# Substitutions in a minibinder directed at hemophilin

The target was hemophilin from Acinetobacter baumannii.

Target sequence: GIDGISSNESNIKIGAAANASHPGGVAAVSVQAAGAPYNAFTGFSSLKGLAQAFAAQGTSNTNVTVGSKTFNISHIPVSAMPPSHSALGNFNFGQVGTQEVYFGEWWKAGDTPASASHTVYYAGDNTNTTVPTAGTATYTVAGINGSASNLLSGTFTANYGAGTLEGTLTGTGTAVSSLSLDGVAFNPGTAAFAGLATANGTAGVDNSGVVQGQFFGANASALAGIAQFDNVSYNTAFGGAKN

Starting binder sequence: GVIVKVTVKNGRVFVDAINLDGGPDLSFSFDPLNFKDRVAAFQAVKDSEYTEDDKLELSKIVTDAIYEAEQAQ

The predicted pose of the binder on its target:
């Protein structure tokens, strides 16, 4: 990880690899195309550090309320970086409340969210995570798809006994207008979930998205994940707080 | 019900499911680090003739295979 980005770094690694300070750090990143010349997305042990490092340089950092839940949304365009760091690319990411749970996107300098470099990720500290084995709960969820100012939002329902996660995100002003989970599953008592997703948007319907994500915190107080699509403009990251 | 055998060979996951309810068995394989293979694996479970409870069990197995492969990178 990199708290305090050095001038010699050309890439940022997204990952909360386990370490002495964050023994439960976990992350995932959307699968990049084989043979892409730029497998160069590398990341931070903490996205908070990136937001703090560039806070004064034309970035934005805004608390956004969805329902009764707060998400801290950061927009760090390459234009806001000093010249020594311009190769780091563009970031939009959110934090679920004040938890060390992040979800976001990246694309390389000169590209857009419609470009092959459009990457989605989540990262979080899993140290105190417990997942109930019975009952249900809802989550207020925000999604990021190409814009830090136009979020997707909705409600996901977890059935902890069955090990299912269901729901739909909607929004305007983004390539994706709706994203629905399809058959997303987890083993009861464990944190990792995956399955299919369907998205509708500016390029029509894509029924073949893949979701992966995790629950975080005591009693699964938060979640984060990504949905990856063949149409890379539909790549979406999401985070949610338990109601 | 279902009985599932999972084998990993050269990074490829092989799933062989036996249908205990009289329907057809399901066998497939996938590279858990390849996006299109992930789609195909979940879709194979969704399109199968297993009960919804058994499909859920199979989806959990695919989910675990993806996470195990990512942890091994």
């Amino acid at each position: 990880g990199i708290d305090g980005i050095s001038s010699n770094e050309s890439n940022i690694k997204i990952g909360a690899a386990a370490n002495a300070s964050h023994p439960g750090g976990v992350a995932a990143v959307s699968v990049q195309a084989a043979g892409a010349p730029y497998n160069a997305f590398t990341g931070f042990s903490s996205l908070k550090g990136l937001a703090q490092a560039f806070a004064a340089q034309g970035t934005s950092n805004t608390n956004v309320t969805v329902g009764s839940k707060t998400f801290n949304i950061s927009h760090i365009p390459v234009s806001a970086m000093p010249p020594s760091h311009s190769a780091l690319g563009n970031f939009n990411f959110g934090q679920v409340g004040t938890q060390e749970v992040y979800f976001g996107e990246w694309w390389k300098a000169g590209d857009t969210p419609a470009s092959a470099s459009h990457t989605v990720y989540y990262a979080g500290d899993n140290t105190n995570t417990t997942v109930p084995t019975a009952g249900t709960a809802t989550y207020t969820v925000a999604g990021i798809n190409g814009s830090a100012s136009n979020l997707l939002s909705g409600t996901f329902t977890a059935n902890y006994g069955a090990g299912t996660l269901e729901g739909t995100l909607t929004g305007t002003g983004t390539a994706v207008s709706s994203l629905s989970l399809d058959g997303v599953a987890f083993n009861p008592g464990t944190a990792a979930f995956a399955g299919l997703a369907t998205a509708n948007g500016t390029a029509g319907v894509d029924n073949s998205g893949v979701v992966q994500g995790q629950f975080f915190g005591a009693n699964a107080s938060a979640l984060a994940g990504i949905a990856q699509f063949d149409n890379v403009s539909y790549n979406t990251a999401f985070g949610g707080a338990k109601n | 019900g279902v009985i599932v055998k999972v084998t990993v060979k050269n990074g490829r996951v092989f799933v062989d499911a036996i249908n205990l309810d009289g329907g057809p068995d399901l066998s497939f394989s996938f590279d858990p680090l390849n996006f299109k293979d992930r789609v195909a694996a979940f879709q194979a479970v969704k399109d199968s003739e297993y009960t919804e409870d058994d499909k859920l069990e199979l989806s959990k197995i695919v989910t675990d295979a993806i996470y195990e492969a990512e942890q091994a990178q």

All structures and binding effects described here were computed, not measured.

(1) With Arg38→Thr, Gln43→Ala and Tyr67→Leu installed, the binder was predicted to be far inferior to the starting design, which remained the baseline. In helix 1, Thr38 lost the arginine's hydrogen bond to target Gln212, and Ala43 made no steady contact. In helix 2, Leu67 lay against target Ala185, Phe186 and Phe193, without the tyrosine's hydrogen bonds to Tyr122 and the target backbone. The binder also adopted a different pose, and no single substitution could be held responsible.

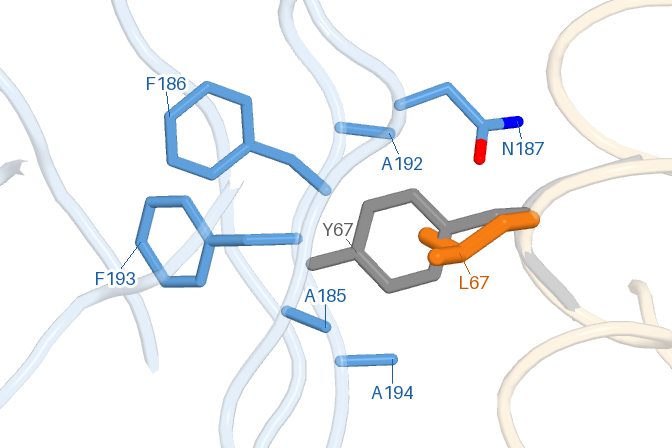
Tyr67→Leu near target Ala185, Phe186 and Phe193, with the old binder superimposed on the new pose (old side chain gray, new orange, target residues blue). Here and below, any dashes link polar atoms that lie close in one sampled model; the text counts only contacts that most of the models share.

(2) The next variant carried Arg38→Gln, Gln43→Arg and Ser59→Arg. These were predicted to help binding, and it became the baseline. Gln43 and Ser59 had only grazed the target, whereas Arg43 hydrogen-bonded to target Ser208 and the Asn207 backbone, and Arg59, in helix 2, to the target Gly183 backbone. Long hydrogen-bond donors plausibly suited these loops, outweighing the bonds to target Gln212 lost from binder positions 38 and 70.

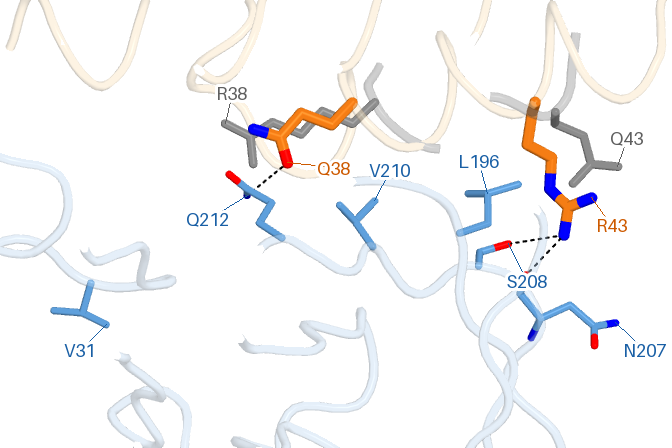
Arg38→Gln and Gln43→Arg with target Asn207, Ser208, Val210 and Gln212.

(3) After Phe42→Tyr, Lys60→Val and Asp64→Tyr, the binder was expected to bind far more loosely, and the baseline stood. Phe42 had rested on the target strand from Ala194 to Leu196, Lys60 had hydrogen-bonded to the target Ala162 backbone, and Asp64 to target Asn187. Either new tyrosine may have been too large for its site, but the variant could not be placed reliably enough to tell.

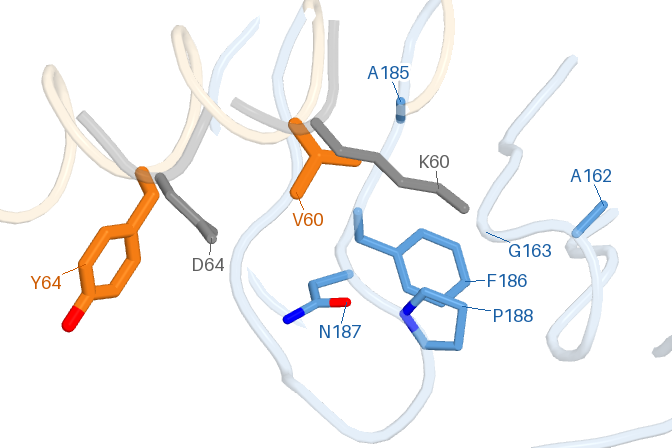
Lys60→Val and Asp64→Tyr with target Ala162, Phe186 and Asn187.

(4) For Pro24→Asp, Thr63→Val and Glu70→Gln, predicted affinity was slightly up, and all three entered the baseline. Val63, similar in shape to threonine, kept the packing against target Phe193 and Ala194 while giving up two hydrogen bonds to the target backbone. Gln70, whose amide can donate as well as accept, hydrogen-bonded to target Gln212, which the glutamate had scarcely reached. Loop position 24 stayed off the interface. The small gain could not be assigned to one substitution.

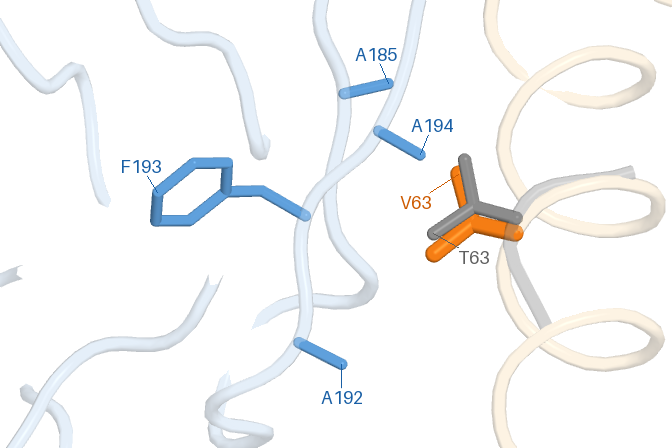
Thr63→Val with target Ala185, Ala192, Phe193 and Ala194.

(5) With Phe35→His, Phe42→Thr and Arg59→His installed, the binder was modelled as far inferior, and the variant was dropped. No dependable pose emerged. In the baseline, Phe35 lay against target Val210, Gln228 and Phe229, Phe42 covered target Ala194 to Leu196, and Arg59 reached target Gly183. Making both helix 1 phenylalanines smaller and more polar probably removed substantial hydrophobic packing.

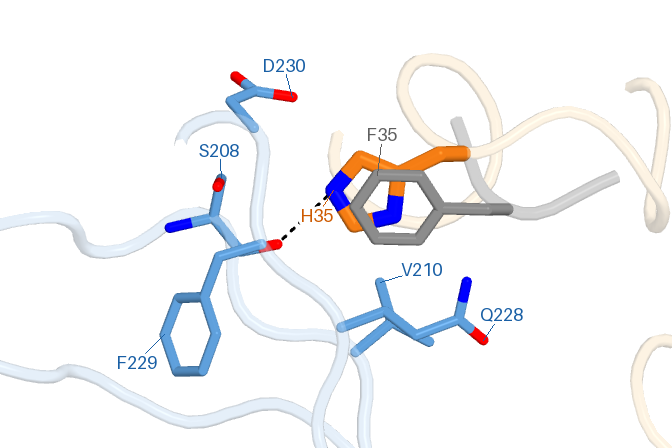
Phe35→His with target Val210, Gln228 and Phe229.

(6) Lys9→Glu, Phe35→Arg and Arg59→Ser came next. They left predicted binding about the same and were not retained. Arg35 preserved the ring's packing partners, presumably through its long aliphatic stem, and added a salt bridge to target Asp230 and a hydrogen bond to the target Ser208 backbone. Ser59 lost the bond to target Gly183, and strand position 9 of the binder made no steady contact. Gains and losses may have cancelled, or each may have been small.

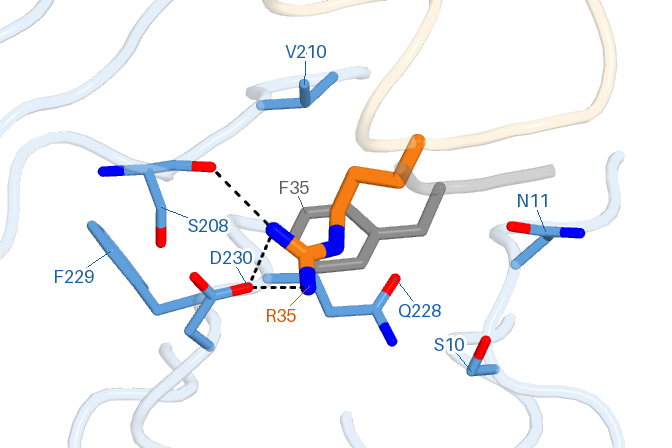
Phe35→Arg with target Asn11, Ser208, Val210 and Asp230.

(7) After Phe35→Ser, Lys46→Tyr and Gln71→Trp, the binder was predicted to bind more loosely, leaving the baseline in place. Ser35 hydrogen-bonded to target Gln228 but no longer reached Val210 or Phe229. Tyr46, in helix 1, could not replace the lysine's salt bridge to target Asp182. New packing of Trp71 against target Gly15 and Val26 apparently did not make up for these losses.

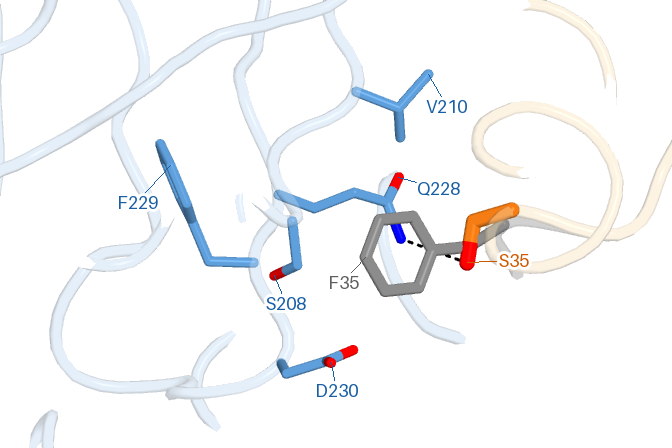
Phe35→Ser with target Val210, Gln228 and Phe229.

(8) For Asn34→Glu, Glu49→Asp and Tyr50→Phe, computed affinity was up, and the variant became the baseline. All three positions lay in binder loops, without steady target contact before or after. Elsewhere, binder Tyr67 regained hydrogen bonds to target Tyr122 and the Gly213 backbone, while helix 1 both gained and lost contacts. An indirect effect on the seating of the helices was possible, but the contacts did not explain the improvement.

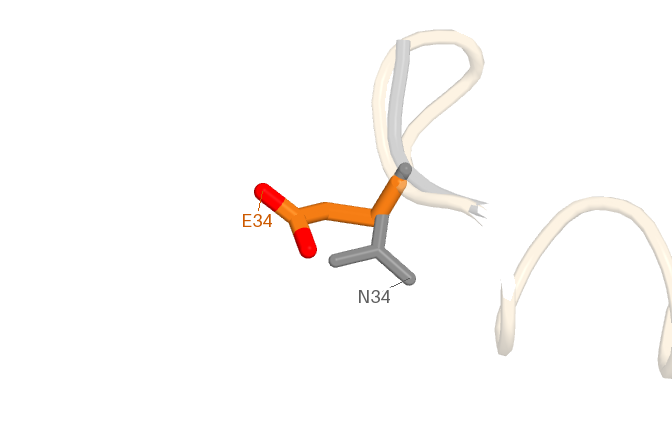
Asn34→Glu, with no target residue near enough to be drawn.

(9) With Phe35→Arg, Lys46→Arg and Tyr67→Ser installed, the binder was predicted to be equivalent, and the baseline was kept. Arg35 again paired with target Asp230, and Arg46 maintained the salt bridge to target Asp182 while touching Leu196. Ser67 gave up the tyrosine's hydrogen bonds and nearly all its packing. Either the arginines compensated, or Tyr67 contributed less than its extensive contacts suggested.

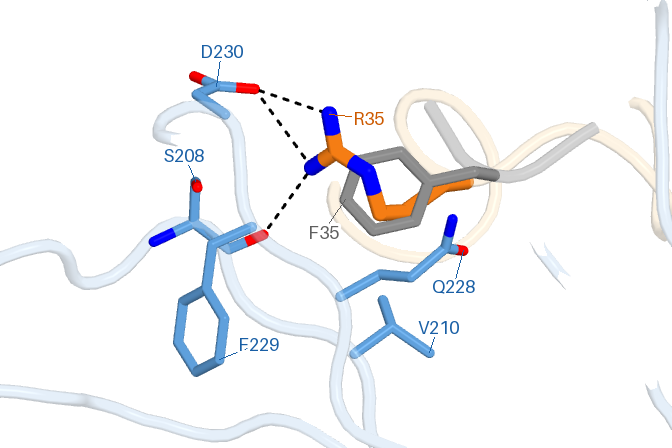
Phe35→Arg with target Ser208, Val210 and Asp230.

(10) Another variant combined Phe35→Tyr, Gln38→Thr and Val63→His. It was predicted to hurt binding severely and was discarded. Phe35 and Gln38 had both leaned on target Val210, and Val63 on target Phe193 and Ala194. A larger, polar histidine may have fitted poorly against that strand, although the pose was too uncertain to show this. Thr38, also present in variant 1, was another possible cause.

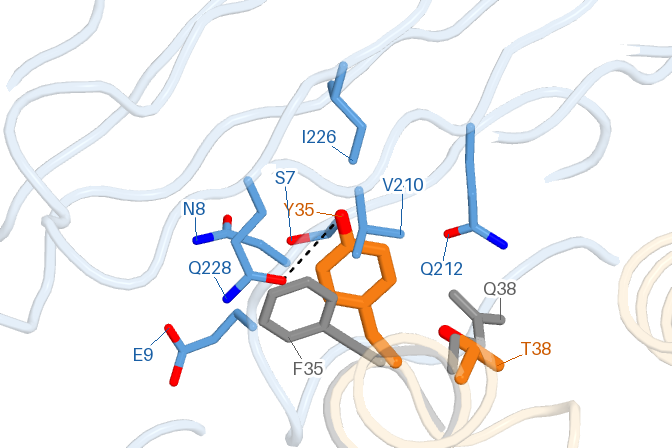
Phe35→Tyr and Gln38→Thr near target Val210, Gln212 and Gln228, with the old binder superimposed on the new pose.

(11) After Val39→Trp, Val63→Phe and Gln70→Tyr, the binder was expected to bind far more loosely, so the baseline was unchanged. Val39 had sat against target Ser208 and Val210, Val63 against target Phe193 and Ala194, and Gln70 had bonded to target Gln212. The variant had no reliable placement. Aromatic rings in place of compact valines may have held both helices away from the target's strands.

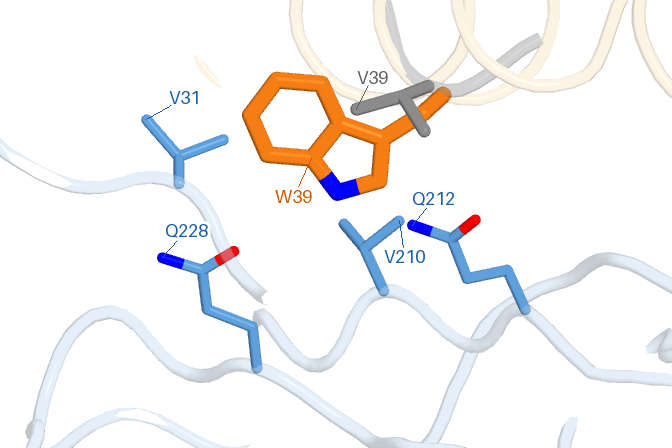
Val39→Trp near target Val31, Val210, Gln212 and Gln228, with the old binder superimposed on the new pose.

(12) For Lys60→Val, Tyr67→Val and Gln71→Ser, predicted affinity was flat, and none was carried forward. Val60 still packed against target Phe186 and Asn187 without the lysine's hydrogen bonds, Val67 merely brushed target Ala192, and position 71 remained out of steady contact. The polar contacts of Lys60 and Tyr67 thus appeared dispensable, which pointed to Tyr42 or Tyr64 as the likelier liability in variant 3.

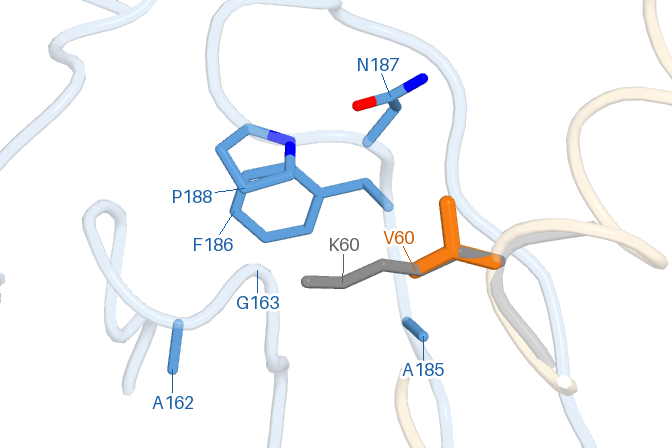
Lys60→Val with target Ala162, Phe186, Asn187 and Pro188.

(13) With Phe35→Arg, Val63→Thr and Gln70→Glu installed, the binder was modelled as equivalent and did not replace the baseline. Arg35 formed its salt bridge to target Asp230, and Thr63 recovered hydrogen bonds to the backbone of target Ala185 and Ala194. Glu70 lost the bond to target Gln212 and sat near the like charge of target Glu9, which may have offset those additions.

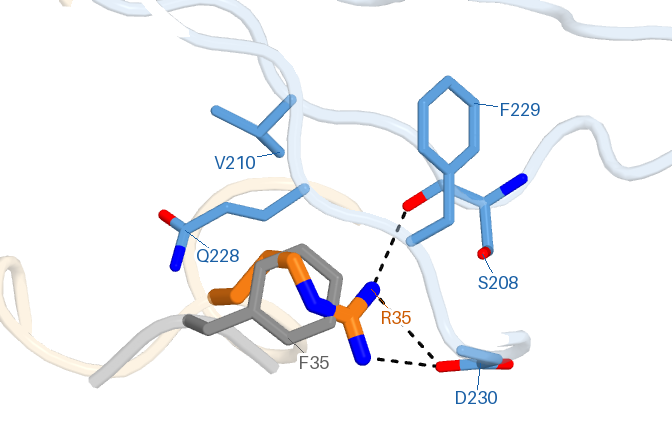
Phe35→Arg with target Gln228, Phe229 and Asp230.

(14) Phe35→His, Lys60→Phe and Val63→Trp were examined together. They were predicted to hurt binding greatly and were not kept. With no trustworthy pose, the fate of the packing by Phe35 around target Phe229, and by Lys60 along target Phe186 to Pro188, was unknown. As in variants 10 and 11, a ring had replaced Val63, consistent with limited room over target Phe193 and Ala194, though that change was not isolated.

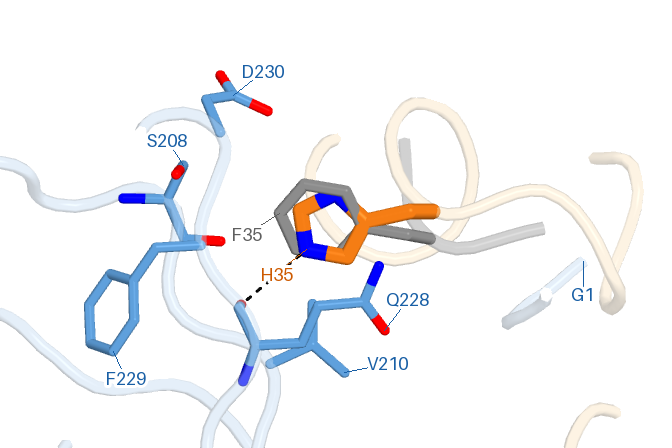
Phe35→His with target Val210, Gln228, Phe229 and Asp230.

(15) After Phe42→Leu, Asp64→Gln and Tyr67→Ala, the binder was expected to bind about as before, and the baseline stood. Leu42 kept hydrophobic contact with target Gly195 and Leu196 and reached Val210, suggesting that an aromatic ring was not essential. Gln64 lost the hydrogen bond to target Asn187, and Ala67 only grazed target Ala192. Both losses seemed tolerable, perhaps helped by new bonds from binder Gln38 and Arg43 to target Asn8 and Asn207, respectively.

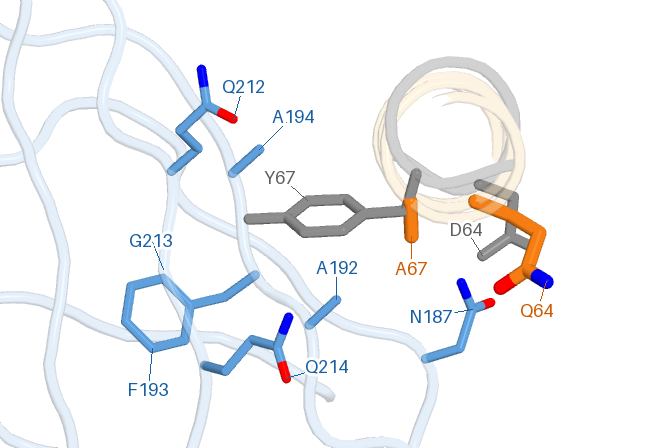
Tyr67→Ala and Asp64→Gln with target Asn187, Ala192 and Gln212.

(16) For Phe42→Leu, Arg43→Met and Lys46→Tyr, computed affinity was sharply down, and the variant was set aside. It could not be positioned with confidence. Because Leu42 had been tolerated in variant 15, the loss of the two basic residues was the likelier cause. Methionine could not reproduce the Arg43 hydrogen bond to the target Asn207 backbone, nor tyrosine the Lys46 salt bridge to target Asp182.

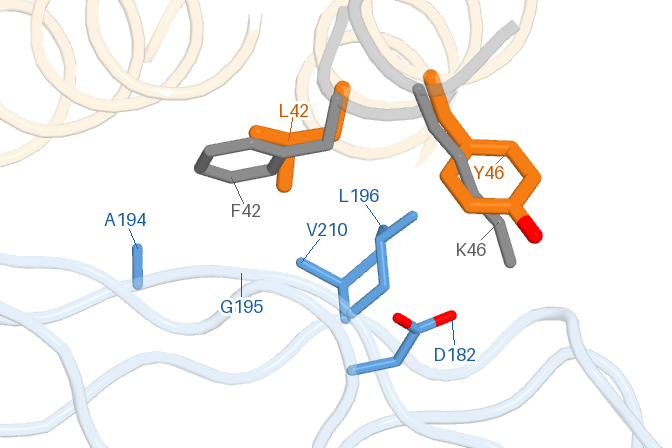
Phe42→Leu and Lys46→Tyr with target Asp182, Gly195 and Leu196.

(17) With Phe35→Arg, Arg59→Lys and Gln70→Glu installed, the binder was predicted to be slightly inferior, and the baseline was retained. Arg35 again bridged to target Asp230. Lys59 touched target Gly183 without hydrogen-bonding to it, and Glu70 exchanged the bond to target Gln212 for packing against target Ile5. These losses may have added up, but similar ones had been tolerated separately in variants 6 and 13.

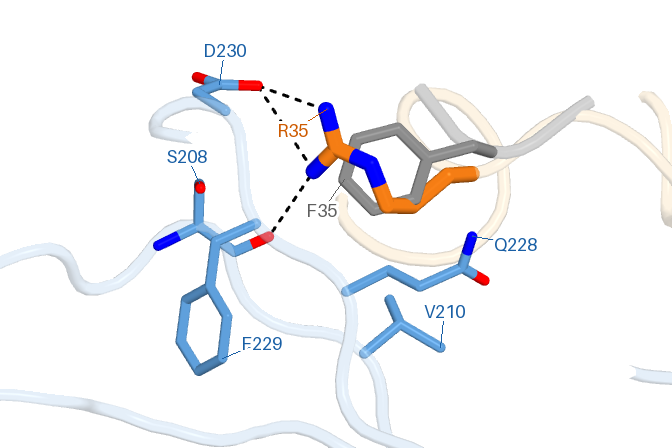
Phe35→Arg with target Ser208, Phe229 and Asp230.

(18) Arg43→Ser, Arg59→Thr and Lys60→Thr were introduced together. They were predicted to hurt binding and were not adopted. Ser43 and Thr59 no longer bonded to the backbone of target Asn207 and Gly183, respectively. Thr60 lost the bond to target Ala162 but still engaged target Phe186 and Asn187. Since shorter residues at binder positions 59 and 60 had been tolerated before, the loss of Arg43, or of three positive charges at once, was the more plausible cause.

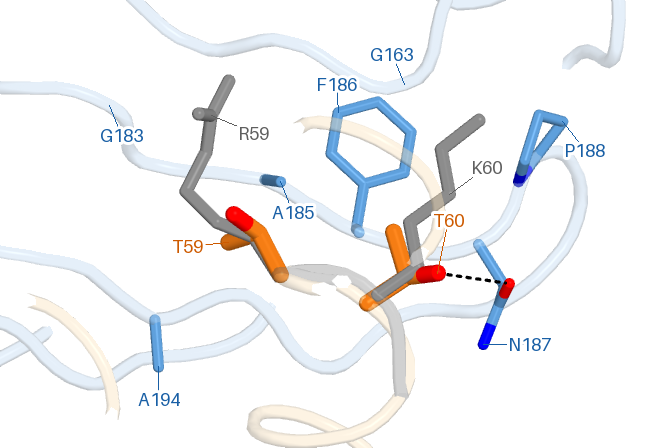
Lys60→Thr and Arg59→Thr with target Gly183, Ala185, Phe186 and Asn187.

The best design overall was variant 8, which had a confidently modelled interface and was predicted to bind far better than the starting design. It carried Pro24→Asp, Asn34→Glu, Arg38→Gln, Gln43→Arg, Glu49→Asp, Tyr50→Phe, Ser59→Arg, Thr63→Val and Glu70→Gln.

Final binder sequence: GVIVKVTVKNGRVFVDAINLDGGDDLSFSFDPLEFKDQVAAFRAVKDSDFTEDDKLELRKIVVDAIYEAQQAQ

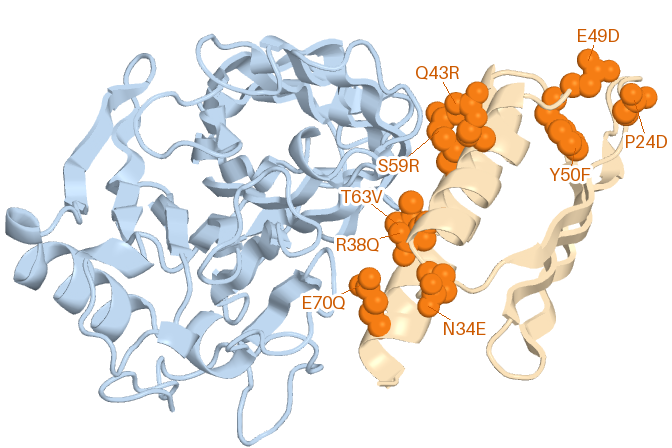
The final complex, with the target in pale blue, the binder in pale orange and side chains that differ from the start as orange spheres.

Because substitutions always came in groups, the preferences of individual positions were inferred. The predictions favored two helices packed closely against the target's strands. Binder position 42 suited phenylalanine or leucine over target Gly195 and Leu196. Position 63 suited compact valine or threonine over target Phe193 and Ala194, and Val39 fitted beside target Val210. Position 35 suited phenylalanine or arginine, both able to span target Val210, Gln228 and Phe229.

Around this core, the predictions favored long basic side chains: Arg43 toward the target Asn207 backbone, lysine or arginine at position 46 opposite target Asp182 and, less certainly, Arg59 toward target Gly183. Glutamine was mildly preferred to glutamate at position 70, near target Gln212. Binder Lys60, Asp64 and even the extensively engaged Tyr67 accepted some replacements with little predicted change. The predictions argued against bulky rings at binder positions 39 and 63, serine or histidine at 35, threonine at 38, hydroxyl-bearing residues at 42, and removal of the positive charge at 43 or 46.